# Antibody side chains at a helical site on S-adenosylmethionine decarboxylase

The target is S-adenosylmethionine decarboxylase from Candidatus Saccharibacteria, an enzyme of polyamine synthesis. The site spans two helical stretches and an adjoining loop, and the binder is an antibody Fv. All structures and changes in binding described here come from computation, not experiment.

Target sequence: MQMEQVQALIFTIRQADTTRLDDLAYAEKTVHTLAELAGLHALESVSHQFSPQGVSVSLLLAESHATIHTWPESRGAYLSIATCRPLSEDTIETLRQAIADAFYTNTITIESAIL

Starting design: VH: QVQLQQSGPGLVKPSGTLSLTCAVSGASIELHSFLSWVRQSPGRGLEWIGGIYLSGIANYSPSLKSRVTMSVDQPKNQFSLHLTSVTAADTAVYYCARREQLRIYWGQGTLVTVSS VL: DIQLTQSPSSLSVSVGDRVTITCRASQAIDNKLAWYQQKPGKAPKLLLYAADNLESGVPSRFSGSGSGTDFTLTISSLQPEDFATYYCQHGTGRAFFGGGTKVEIK

In silico complex, binder last:
């Protein structure tokens, strides 16, 4: 297995539903779903429910990672996905839409870098 | 060729539950498929009801959220809509839909009348 | 929520006419707008996606333009089978629909 081009994606999520942002099991399901939609193979996860609110989920993938960190108090989250090969524009849009559905928001910005 | 075939009763009594099923043929339901329901009536036009992924991630129209549930039966390659506490305002043609990337496949439509 | 405003709500036209239908989004949606044709008793049929990309099997007399908030569907020379209601739509998951434009025979 050779090191290919690496893509880093950051989804900045705003105006999201606070109940869903504070639901650890739901956030974990969401990150797993996004990894599968991106064609990435999940190995293990670690997660944490913060007090008084907020969750973090880190998903170890076969060759990369995916994470989400939420701030229900500001109705926001950051979700990052790293890939071993750049994703198509259609796949990235599929990810954006799934995030929008998961957290009840259309306010999502995407930053991408190819390394 | 992917086809969506709807089934379910066309008449539902007030306060009852509207239940419809959509059978998919020509392709398996995939993780990236967004399985949704839309309804159409003269007074409201086309109205998105909600949608669900295989994973259970679901988004429902805010106006219907308290009364709607959706499910996917992957072994049967089917997905279903349940709308509770129906009134005459829920009379409409109901369509199932499946999105695959840039393609949207529509069912044939089912007129559901809510009447005594 | 995103609002899509179509205009006009109806048109009376003749075969051969050039038809123009507009759709305005309440906020910028880049090029992420689709156009559907619906005939009575039938499900909507996709005509264009991503504002100006013609769906396979759709006649070339249909074209689209626009980005941001203002979008247009054009039928260059209306045919008898084109009398229908046309809808604009945004969203790949949650769907937002315009109110429709009924194109009917003069």
């Amino acid at each position: 297995m050779q090191m290919e081009q690496v893509q880093a994606l950051i989804f900045t999520i705003r105006q999201a539903d606070t109940t869903r942002l504070d639901d650890l099991a739901y956030a974990e399901k969401t990150v797993h779903t996004l990894a599968e939609l991106a064609g990435l193979h999940a190995l293990e996860s670690v997660s944490h429910q913060f007090s008084p609110q907020g969750v973090s989920v880190s998903l170890l993938l076969a060759e990369s990672h995916a994470t989400i960190h939420t701030w229900p108090e500001s109705r926001g989250a950051y979700l990052s996905i790293a890939t071993c090969r750049p994703l198509s524009e259609d796949t990235i849009e599929t990810l954006r839409q799934a995030i929008a559905d998961a957290f009840y928001t259309n306010t999502i910005t995407i930053e991408s870098a190819i390394l | 060729q992917v086809q969506l075939q709807q089934s379910g009763p066309g008449l539902v009594k007030p306060s009852g539950t509207l239940s419809l099923t959509c059978a998919v043929s020509g392709a398996s339901i995939e993780l990236h498929s967004f399985l949704s329901w839309v309804r159409q009536s003269p007074g409201r036009g086309l109205e998105w009801i909600g949608g669900i992924y295989l994973s259970g991630i679901a988004n429902y129209s805010p106006s219907l959220k308290s009364r709607v549930t959706m499910s996917v039966d992957q072994p049967k390659n089917q997905f279903s809509l349940h709308l509770t506490s129906v009134t005459a305002a829920d009379t409409a043609v109901y369509y199932c839909a499946r999105r695959e990337q840039l393609r949207i496949y529509w069912g044939q439509g089912t007129l559901v009348t809510v009447s005594s | 929520d995103i609002q899509l405003t179509q205009s006009p709500s109806s048109l009376s036209v003749s075969v051969g006419d050039r038809v123009t239908i507009t759709c305005r989004a309440s906020q910028a949606i880049d090029n992420k707008l689709a156009w559907y044709q619906q005939k009575p008793g039938k499900a909507p049929k996709l005509l264009l996606y991503a504002a100006d990309n013609l769906e396979s099997g759709v006649p070339s007399r249909f074209s689209g333009s626009g980005s941001g908030t203002d979008f247009t569907l054009t039928i260059s020379s209306l045919q008898p089978e084109d009398f229908a209601t046309y809808y604009c739509q945004h969203g790949t998951g949650r769907a937002f629909f315009g109110g429709g434009t009924k194109v009917e025979i003069k």

Residues are numbered sequentially along each chain, not by an antibody convention. Each candidate is built on the current lead and compared with it, beginning with the starting design.

## Heavy-chain CDR-H1 and CDR-H2

The first swap is heavy-chain L31G in CDR-H1, removing a leucine that rests against target Glu36 and Leu37. Computed binding stays about the same, and the starting design remains the current lead. The glycine backbone hydrogen-bonds to target Glu36, while heavy-chain His32 takes over the contact with target Leu37. These replacements may offset the missing side chain.

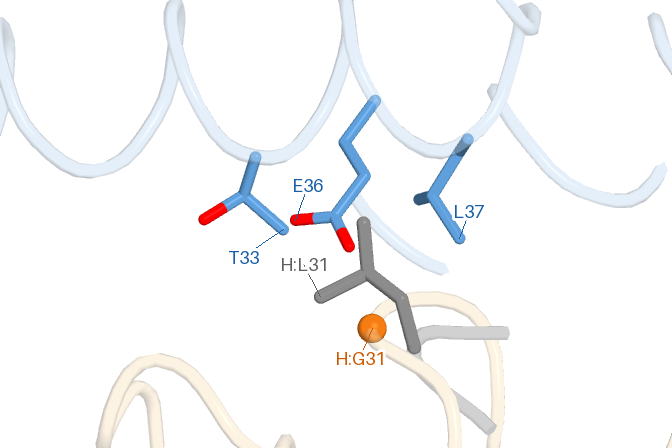
Heavy-chain L31G beside target Thr33, Glu36 and Leu37, with the old side chain gray, the new residue orange and the target blue. Throughout, dashed lines are the polar contacts of just the one model drawn; the text goes by what most predictions agree on, which may be fewer bonds.

In CDR-H2, heavy-chain I57F puts phenylalanine where isoleucine nestles against target Thr30, Thr33 and Ala102. The candidate ranks lower and is dropped. It cannot be placed on the target with confidence, so its contacts are unknown, but the rigid ring may be too large for the space.

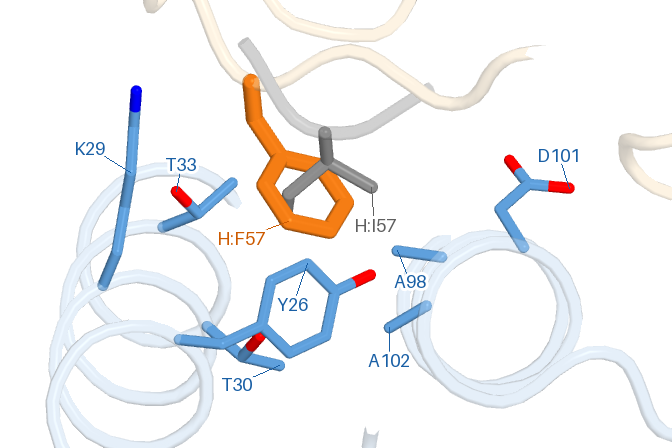
Heavy-chain I57F among target residues including Thr30, Thr33 and Ala102.

Heavy-chain I57Y replaces the same isoleucine with tyrosine, which offers a hydroxyl near the target threonines. Predicted affinity is far lower. Again no reliable pose emerges, and a polar tip apparently does not make up for a still longer aromatic side chain.

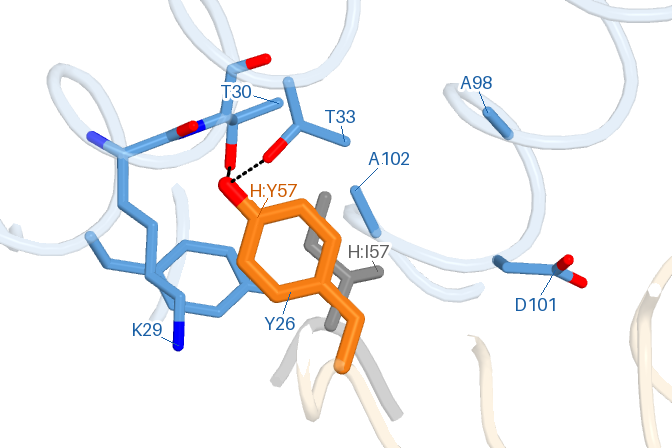
Heavy-chain I57Y with target Thr30, Thr33, Ala102 and their neighbors.

Heavy-chain I57H brings a smaller, more polar ring to that patch. Computed binding goes down sharply, and the pose is uncertain here too. Together these swaps suggest that the patch suits a branched aliphatic group better than a flat ring. Heavy-chain Ile57 stays.

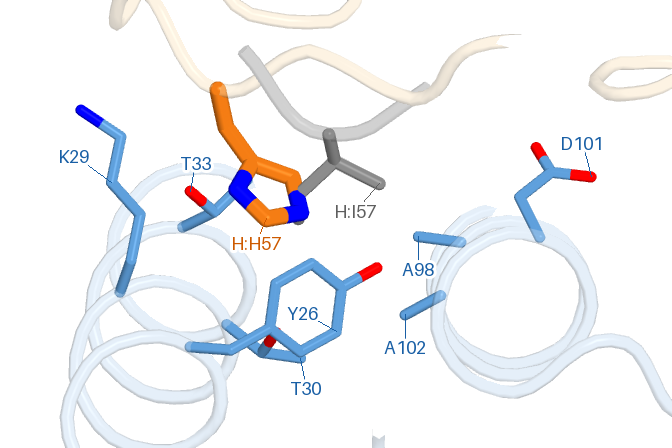
Heavy-chain I57H at the target patch around Thr30, Thr33 and Ala102.

## Light-chain CDR-L3

Light-chain T92S removes a methyl group from a threonine that hydrogen-bonds to target Gln97. The swap is predicted to strengthen binding, and this candidate becomes the current lead. The old bond gives way to backbone hydrogen bonds from light-chain Ser92 and Gly93 to target Asn106. An unbranched side chain probably lets the loop settle where its backbone can reach the asparagine.

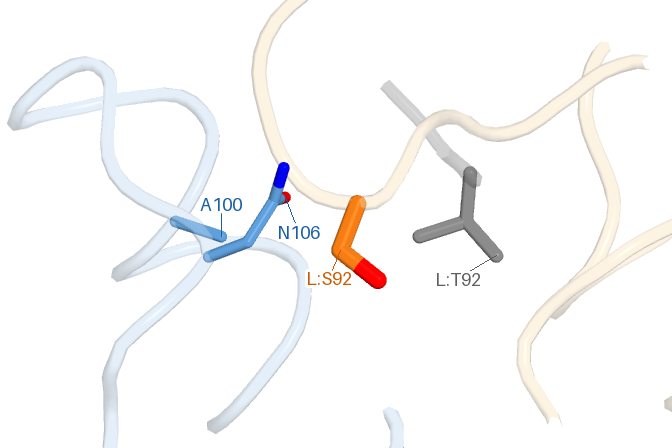
Light-chain T92S near target Ala100 and Asn106, with the old binder overlaid on the new pose.

Light-chain R94K exchanges one positive residue for another, at an arginine with no persistent target contact. The ranking is essentially unchanged, so arginine is retained. Lysine finds no steady partner either, and the bond from light-chain Gly93 to target Asn106 disappears, apparently at little cost.

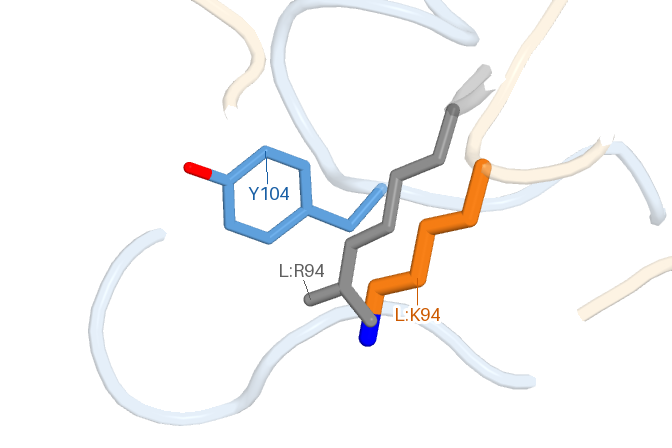
Light-chain R94K shown with target Tyr104.

## Across the heavy-chain loops

Heavy-chain A58W adds a bulky indole in CDR-H2, where the alanine backbone hydrogen-bonds to target Arg20. This candidate is expected to be a weaker binder and is set aside. The backbone bond survives, but the indole gains no contact. Light-chain Ser92 now leans on target Gln97, and light-chain Gly93 loses its bond to target Asn106. That loss is tolerated in the preceding candidate, so the contacts do not fully explain the decline.

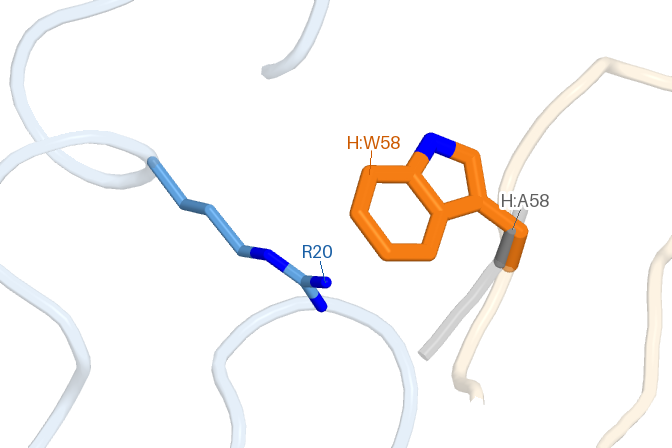
Heavy-chain A58W next to target Arg20.

In CDR-H3, heavy-chain L102Y replaces a leucine that only grazes target Gln97. Computed binding goes up, and tyrosine joins the current lead. It brushes target Glu93 as well as Gln97. A hydroxyl-bearing ring may suit this polar surface better than leucine, although such faint contacts leave the cause uncertain.

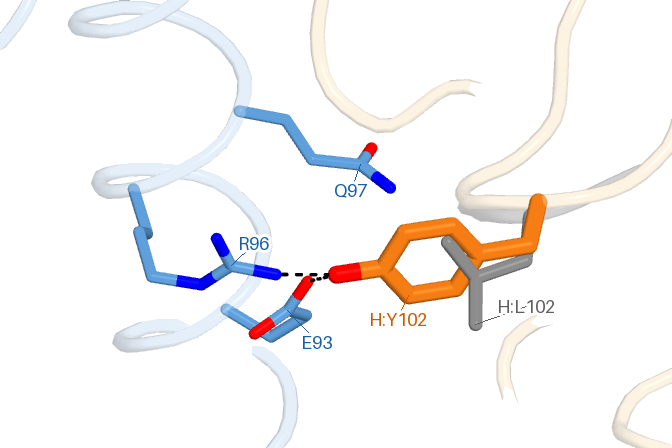
Heavy-chain L102Y facing target Glu93, Arg96 and Gln97.

Back in CDR-H2, heavy-chain S55A takes the hydroxyl from a serine that both touches and hydrogen-bonds to target Thr33. The candidate ranks far lower. Alanine makes a backbone bond to target Lys29 instead, heavy-chain Ile57 loses target Thr30, and the hydrogen bonds around target Asp101 rearrange. The hydroxyl likely helps hold the loop in register.

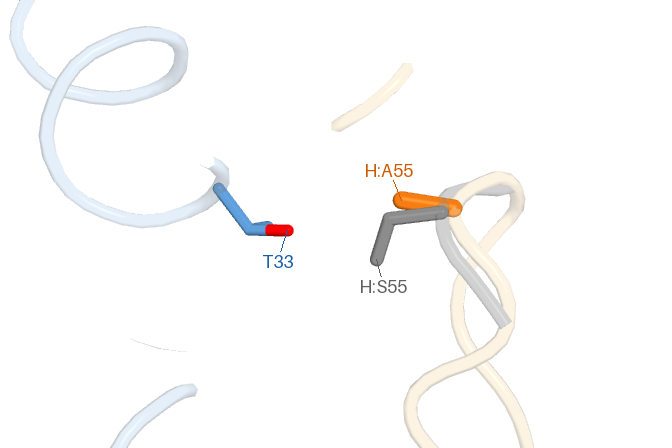
Heavy-chain S55A beside target Thr33.

Heavy-chain S55L trades that serine and its bond to target Thr33 for a larger nonpolar group. The swap is predicted to weaken binding greatly, so serine stays. Leucine lies against target Thr33 and Glu36, but heavy-chain Leu31 loses its hold on target Glu36 and Leu37. The extra bulk seems to displace a neighbor without replacing the hydrogen bond.

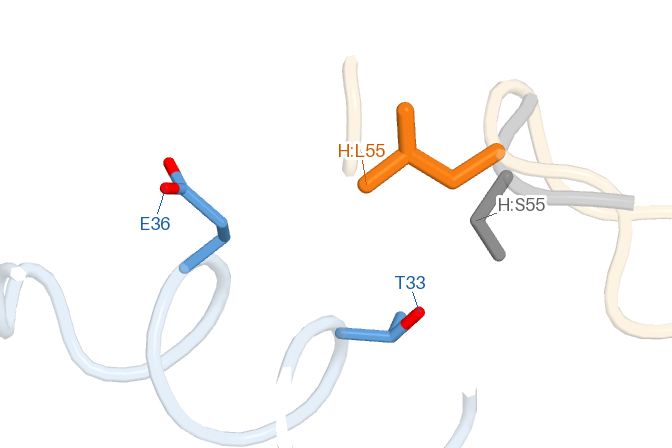
Heavy-chain S55L with target Thr33 and Glu36.

Heavy-chain L31T puts a short, polar residue in place of the leucine covering target Glu36 and Leu37. Predicted affinity is much lower, and leucine is kept. Threonine reaches only target Glu36. Heavy-chain Asn59 loses its bond to target Asp101, though light-chain Ser92 gains a backbone bond to target Asn106. Unlike in the glycine candidate, built on an earlier lead, no neighbor takes over target Leu37, which may explain the difference.

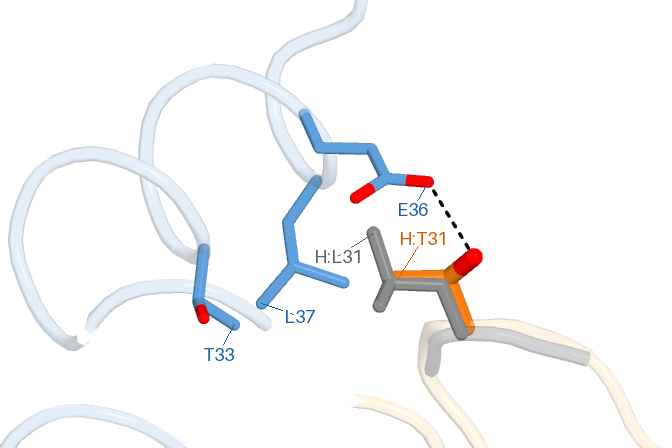
Heavy-chain L31T near target Thr33, Glu36 and Leu37.

## Both chains along the helix from target Asp90 to Ala102

Light-chain S92N introduces an amide where serine, in the current lead, only skims target Arg96, Gln97, Asp101 and Asn106. Computed binding goes down, so serine remains. Asparagine skims the same residues plus target Ala100, without a steady hydrogen bond. It may be shedding water without finding a partner in return.

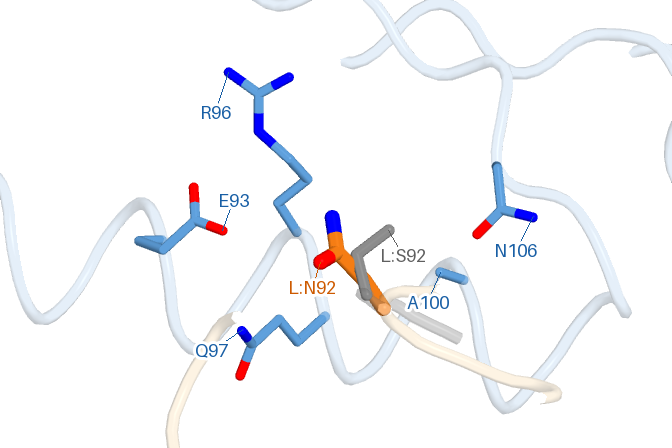
Light-chain S92N amid target Glu93, Arg96, Gln97, Ala100 and Asn106.

The next candidate combines heavy-chain Q101R and I104S in CDR-H3 with light-chain K32R in CDR-L1. The glutamine lightly touches target Asp90, Glu93, Thr94 and Gln97, the isoleucine has no lasting target contact, and the lysine sits near the like charge of target Arg96. The combination ranks higher and becomes the current lead.

Heavy-chain Arg101 rests on target Asp90, hydrogen-bonds to target Thr94 and makes a backbone bond to target Gln97. Light-chain Arg32 forms a salt bridge with target Glu93 and lies against target Arg96 despite their shared charge. Heavy-chain Ser104 has no steady contact. Elsewhere, heavy-chain Arg99 bonds to target Gln97, and light-chain Ile2 and His90 engage target Asn106. Arginine's reach and hydrogen-bond donors plausibly suit this acidic stretch, but no single swap can be credited.

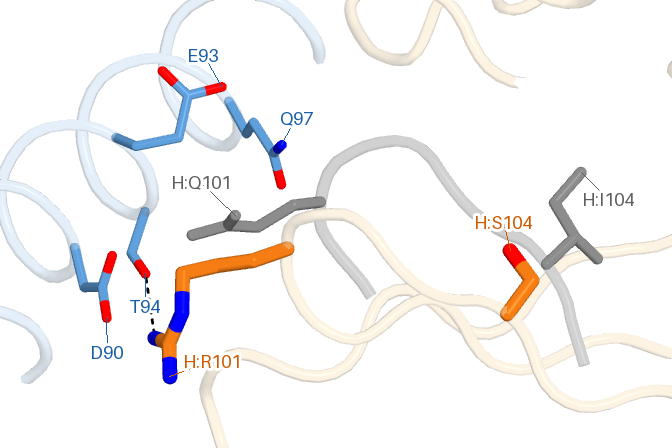
Heavy-chain Q101R and I104S with target Asp90, Glu93, Thr94 and Gln97.

Heavy-chain H32S shrinks a CDR-H1 histidine in glancing contact with target Leu37 and Thr94. This candidate is expected to be a stronger binder and takes over as the current lead. Serine touches the same pair just as lightly, but heavy-chain Leu31 now also reaches target Thr33. The benefit may be indirect, with the smaller residue leaving its neighbor room to settle.

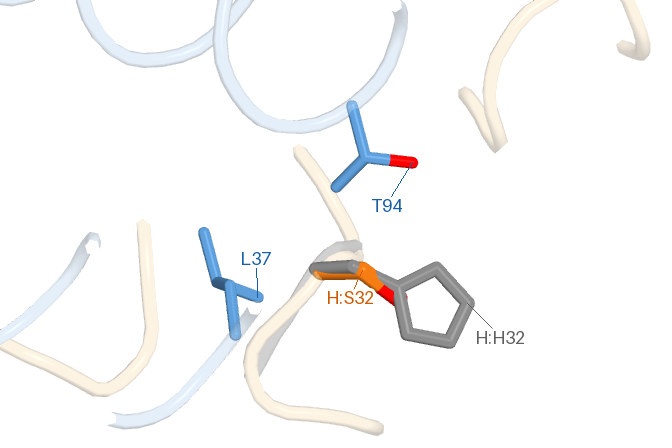
Heavy-chain H32S near target Leu37 and Thr94.

## The target loop at Asn106 and the adjoining helices

Light-chain S92I replaces a serine that now sits against target Gln97 and bonds to target Asn106 through both backbone and hydroxyl. Predicted affinity is lower, and the swap is dropped. Isoleucine keeps the backbone bond and contacts target Gln97, Ala100 and Asn106, but its side chain cannot hydrogen-bond. Bonds in CDR-H2 also reshuffle, with heavy-chain Ser55 losing its bond to target Thr33. Since serine outranks threonine, asparagine and isoleucine, small size probably matters here.

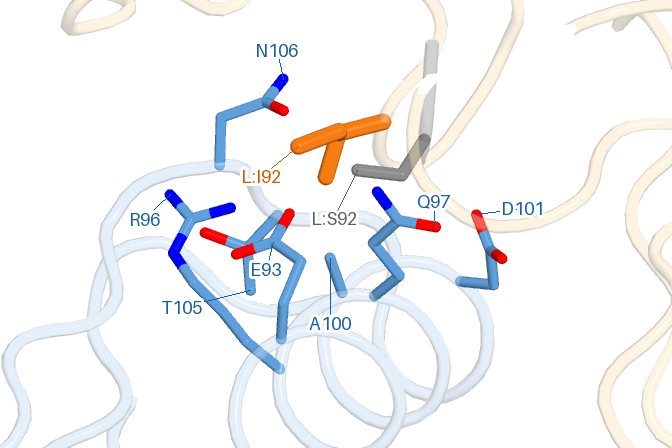
Light-chain S92I among target residues including Gln97, Ala100 and Asn106.

Light-chain R94K returns in a new setting, with the arginine now lying against target Tyr104. Computed binding holds roughly level, and the current lead stands. Lysine keeps that contact and adds a backbone bond to target Asn106, while light-chain Ser92 loses its side-chain bond there. Heavy-chain Trp48 meets target Tyr104, and heavy-chain Asn59 rearranges its bonds. Gains and losses appear to cancel.

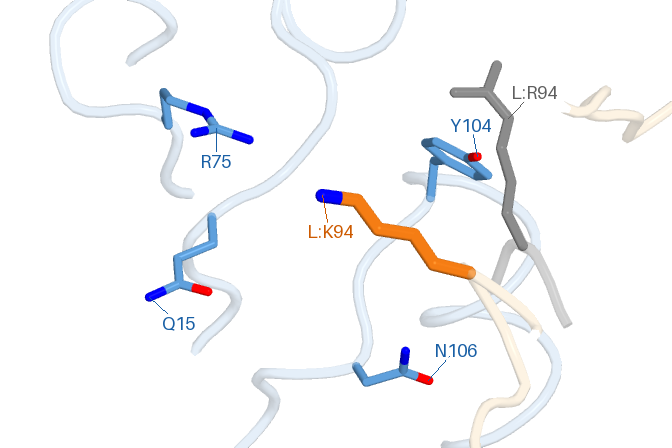
Light-chain R94K with target Gln15, Arg75, Tyr104 and Asn106.

Heavy-chain F34Y and S55R come together with light-chain R32F. Beforehand, the phenylalanine rests on target Asp101, the serine bonds to target Thr33, and the arginine pairs with target Glu93 beside Arg96. The candidate ranks far lower and is not carried forward.

The pose shifts. Heavy-chain Tyr34 only grazes target Asp101, heavy-chain Arg55 forms a salt bridge with target Glu36, and light-chain Phe32 lands on target Ala100, Tyr104, Thr105 and Asn106. Some new hydrogen bonds appear, but heavy-chain Leu31 leaves target Thr33 and Leu37, and heavy-chain Ala58 releases target Arg20. The new contacts seem not to repay the lost ones, though the swaps cannot be judged separately.

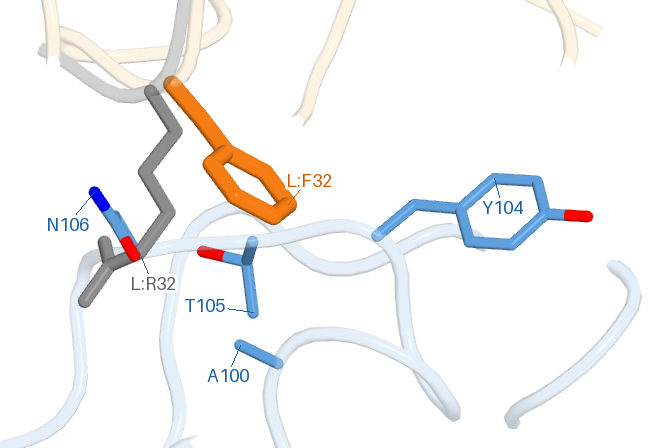
Light-chain R32F by target Ala100, Tyr104, Thr105 and Asn106, with the old binder overlaid on the new pose.

## The whole interface

The best design carries heavy-chain H32S, Q101R, L102Y and I104S with light-chain K32R and T92S. It ranks far higher than the start, and its interface is predicted with confidence.

Final design: VH: QVQLQQSGPGLVKPSGTLSLTCAVSGASIELSSFLSWVRQSPGRGLEWIGGIYLSGIANYSPSLKSRVTMSVDQPKNQFSLHLTSVTAADTAVYYCARRERYRSYWGQGTLVTVSS VL: DIQLTQSPSSLSVSVGDRVTITCRASQAIDNRLAWYQQKPGKAPKLLLYAADNLESGVPSRFSGSGSGTDFTLTISSLQPEDFATYYCQHGSGRAFFGGGTKVEIK

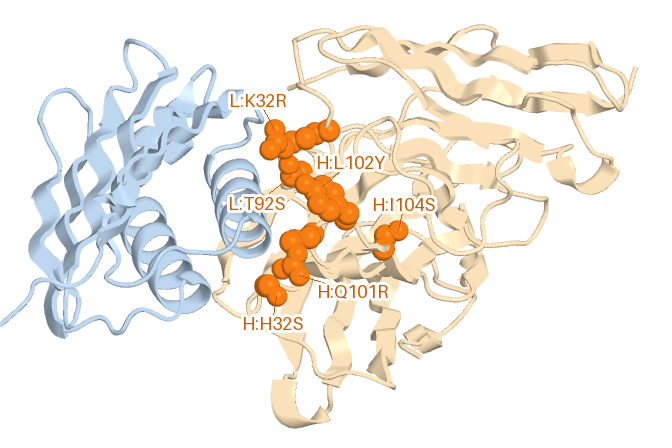
The final complex, with the target pale blue, the binder pale orange and side chains that differ from the start as orange spheres.

Around target Thr33, the predictions favor aliphatic side chains at heavy-chain Leu31 and Ile57, a small hydrogen-bonding one at heavy-chain Ser55, and a compact neighbor at heavy-chain Ser32. Heavy-chain Phe34, Tyr53, Asn59 and Arg99 surround target Asp101 with rings, hydrogen bonds and a salt bridge, though none is varied alone.

Near target Asp90 and Glu93, they favor heavy-chain Tyr102 and, as part of a joint change, long positive side chains at heavy-chain Arg101 and light-chain Arg32. At target Asn106, small light-chain Ser92 fares best, while either arginine or lysine at light-chain position 94 can cover target Tyr104.

The predictions argue against rings at heavy-chain position 57, losing heavy-chain Ser55, threonine at heavy-chain position 31, tryptophan at heavy-chain position 58 and larger residues at light-chain position 92. Overall, they favor keeping the close-fitting positions compact and placing long, polar side chains by the acidic end of the helix.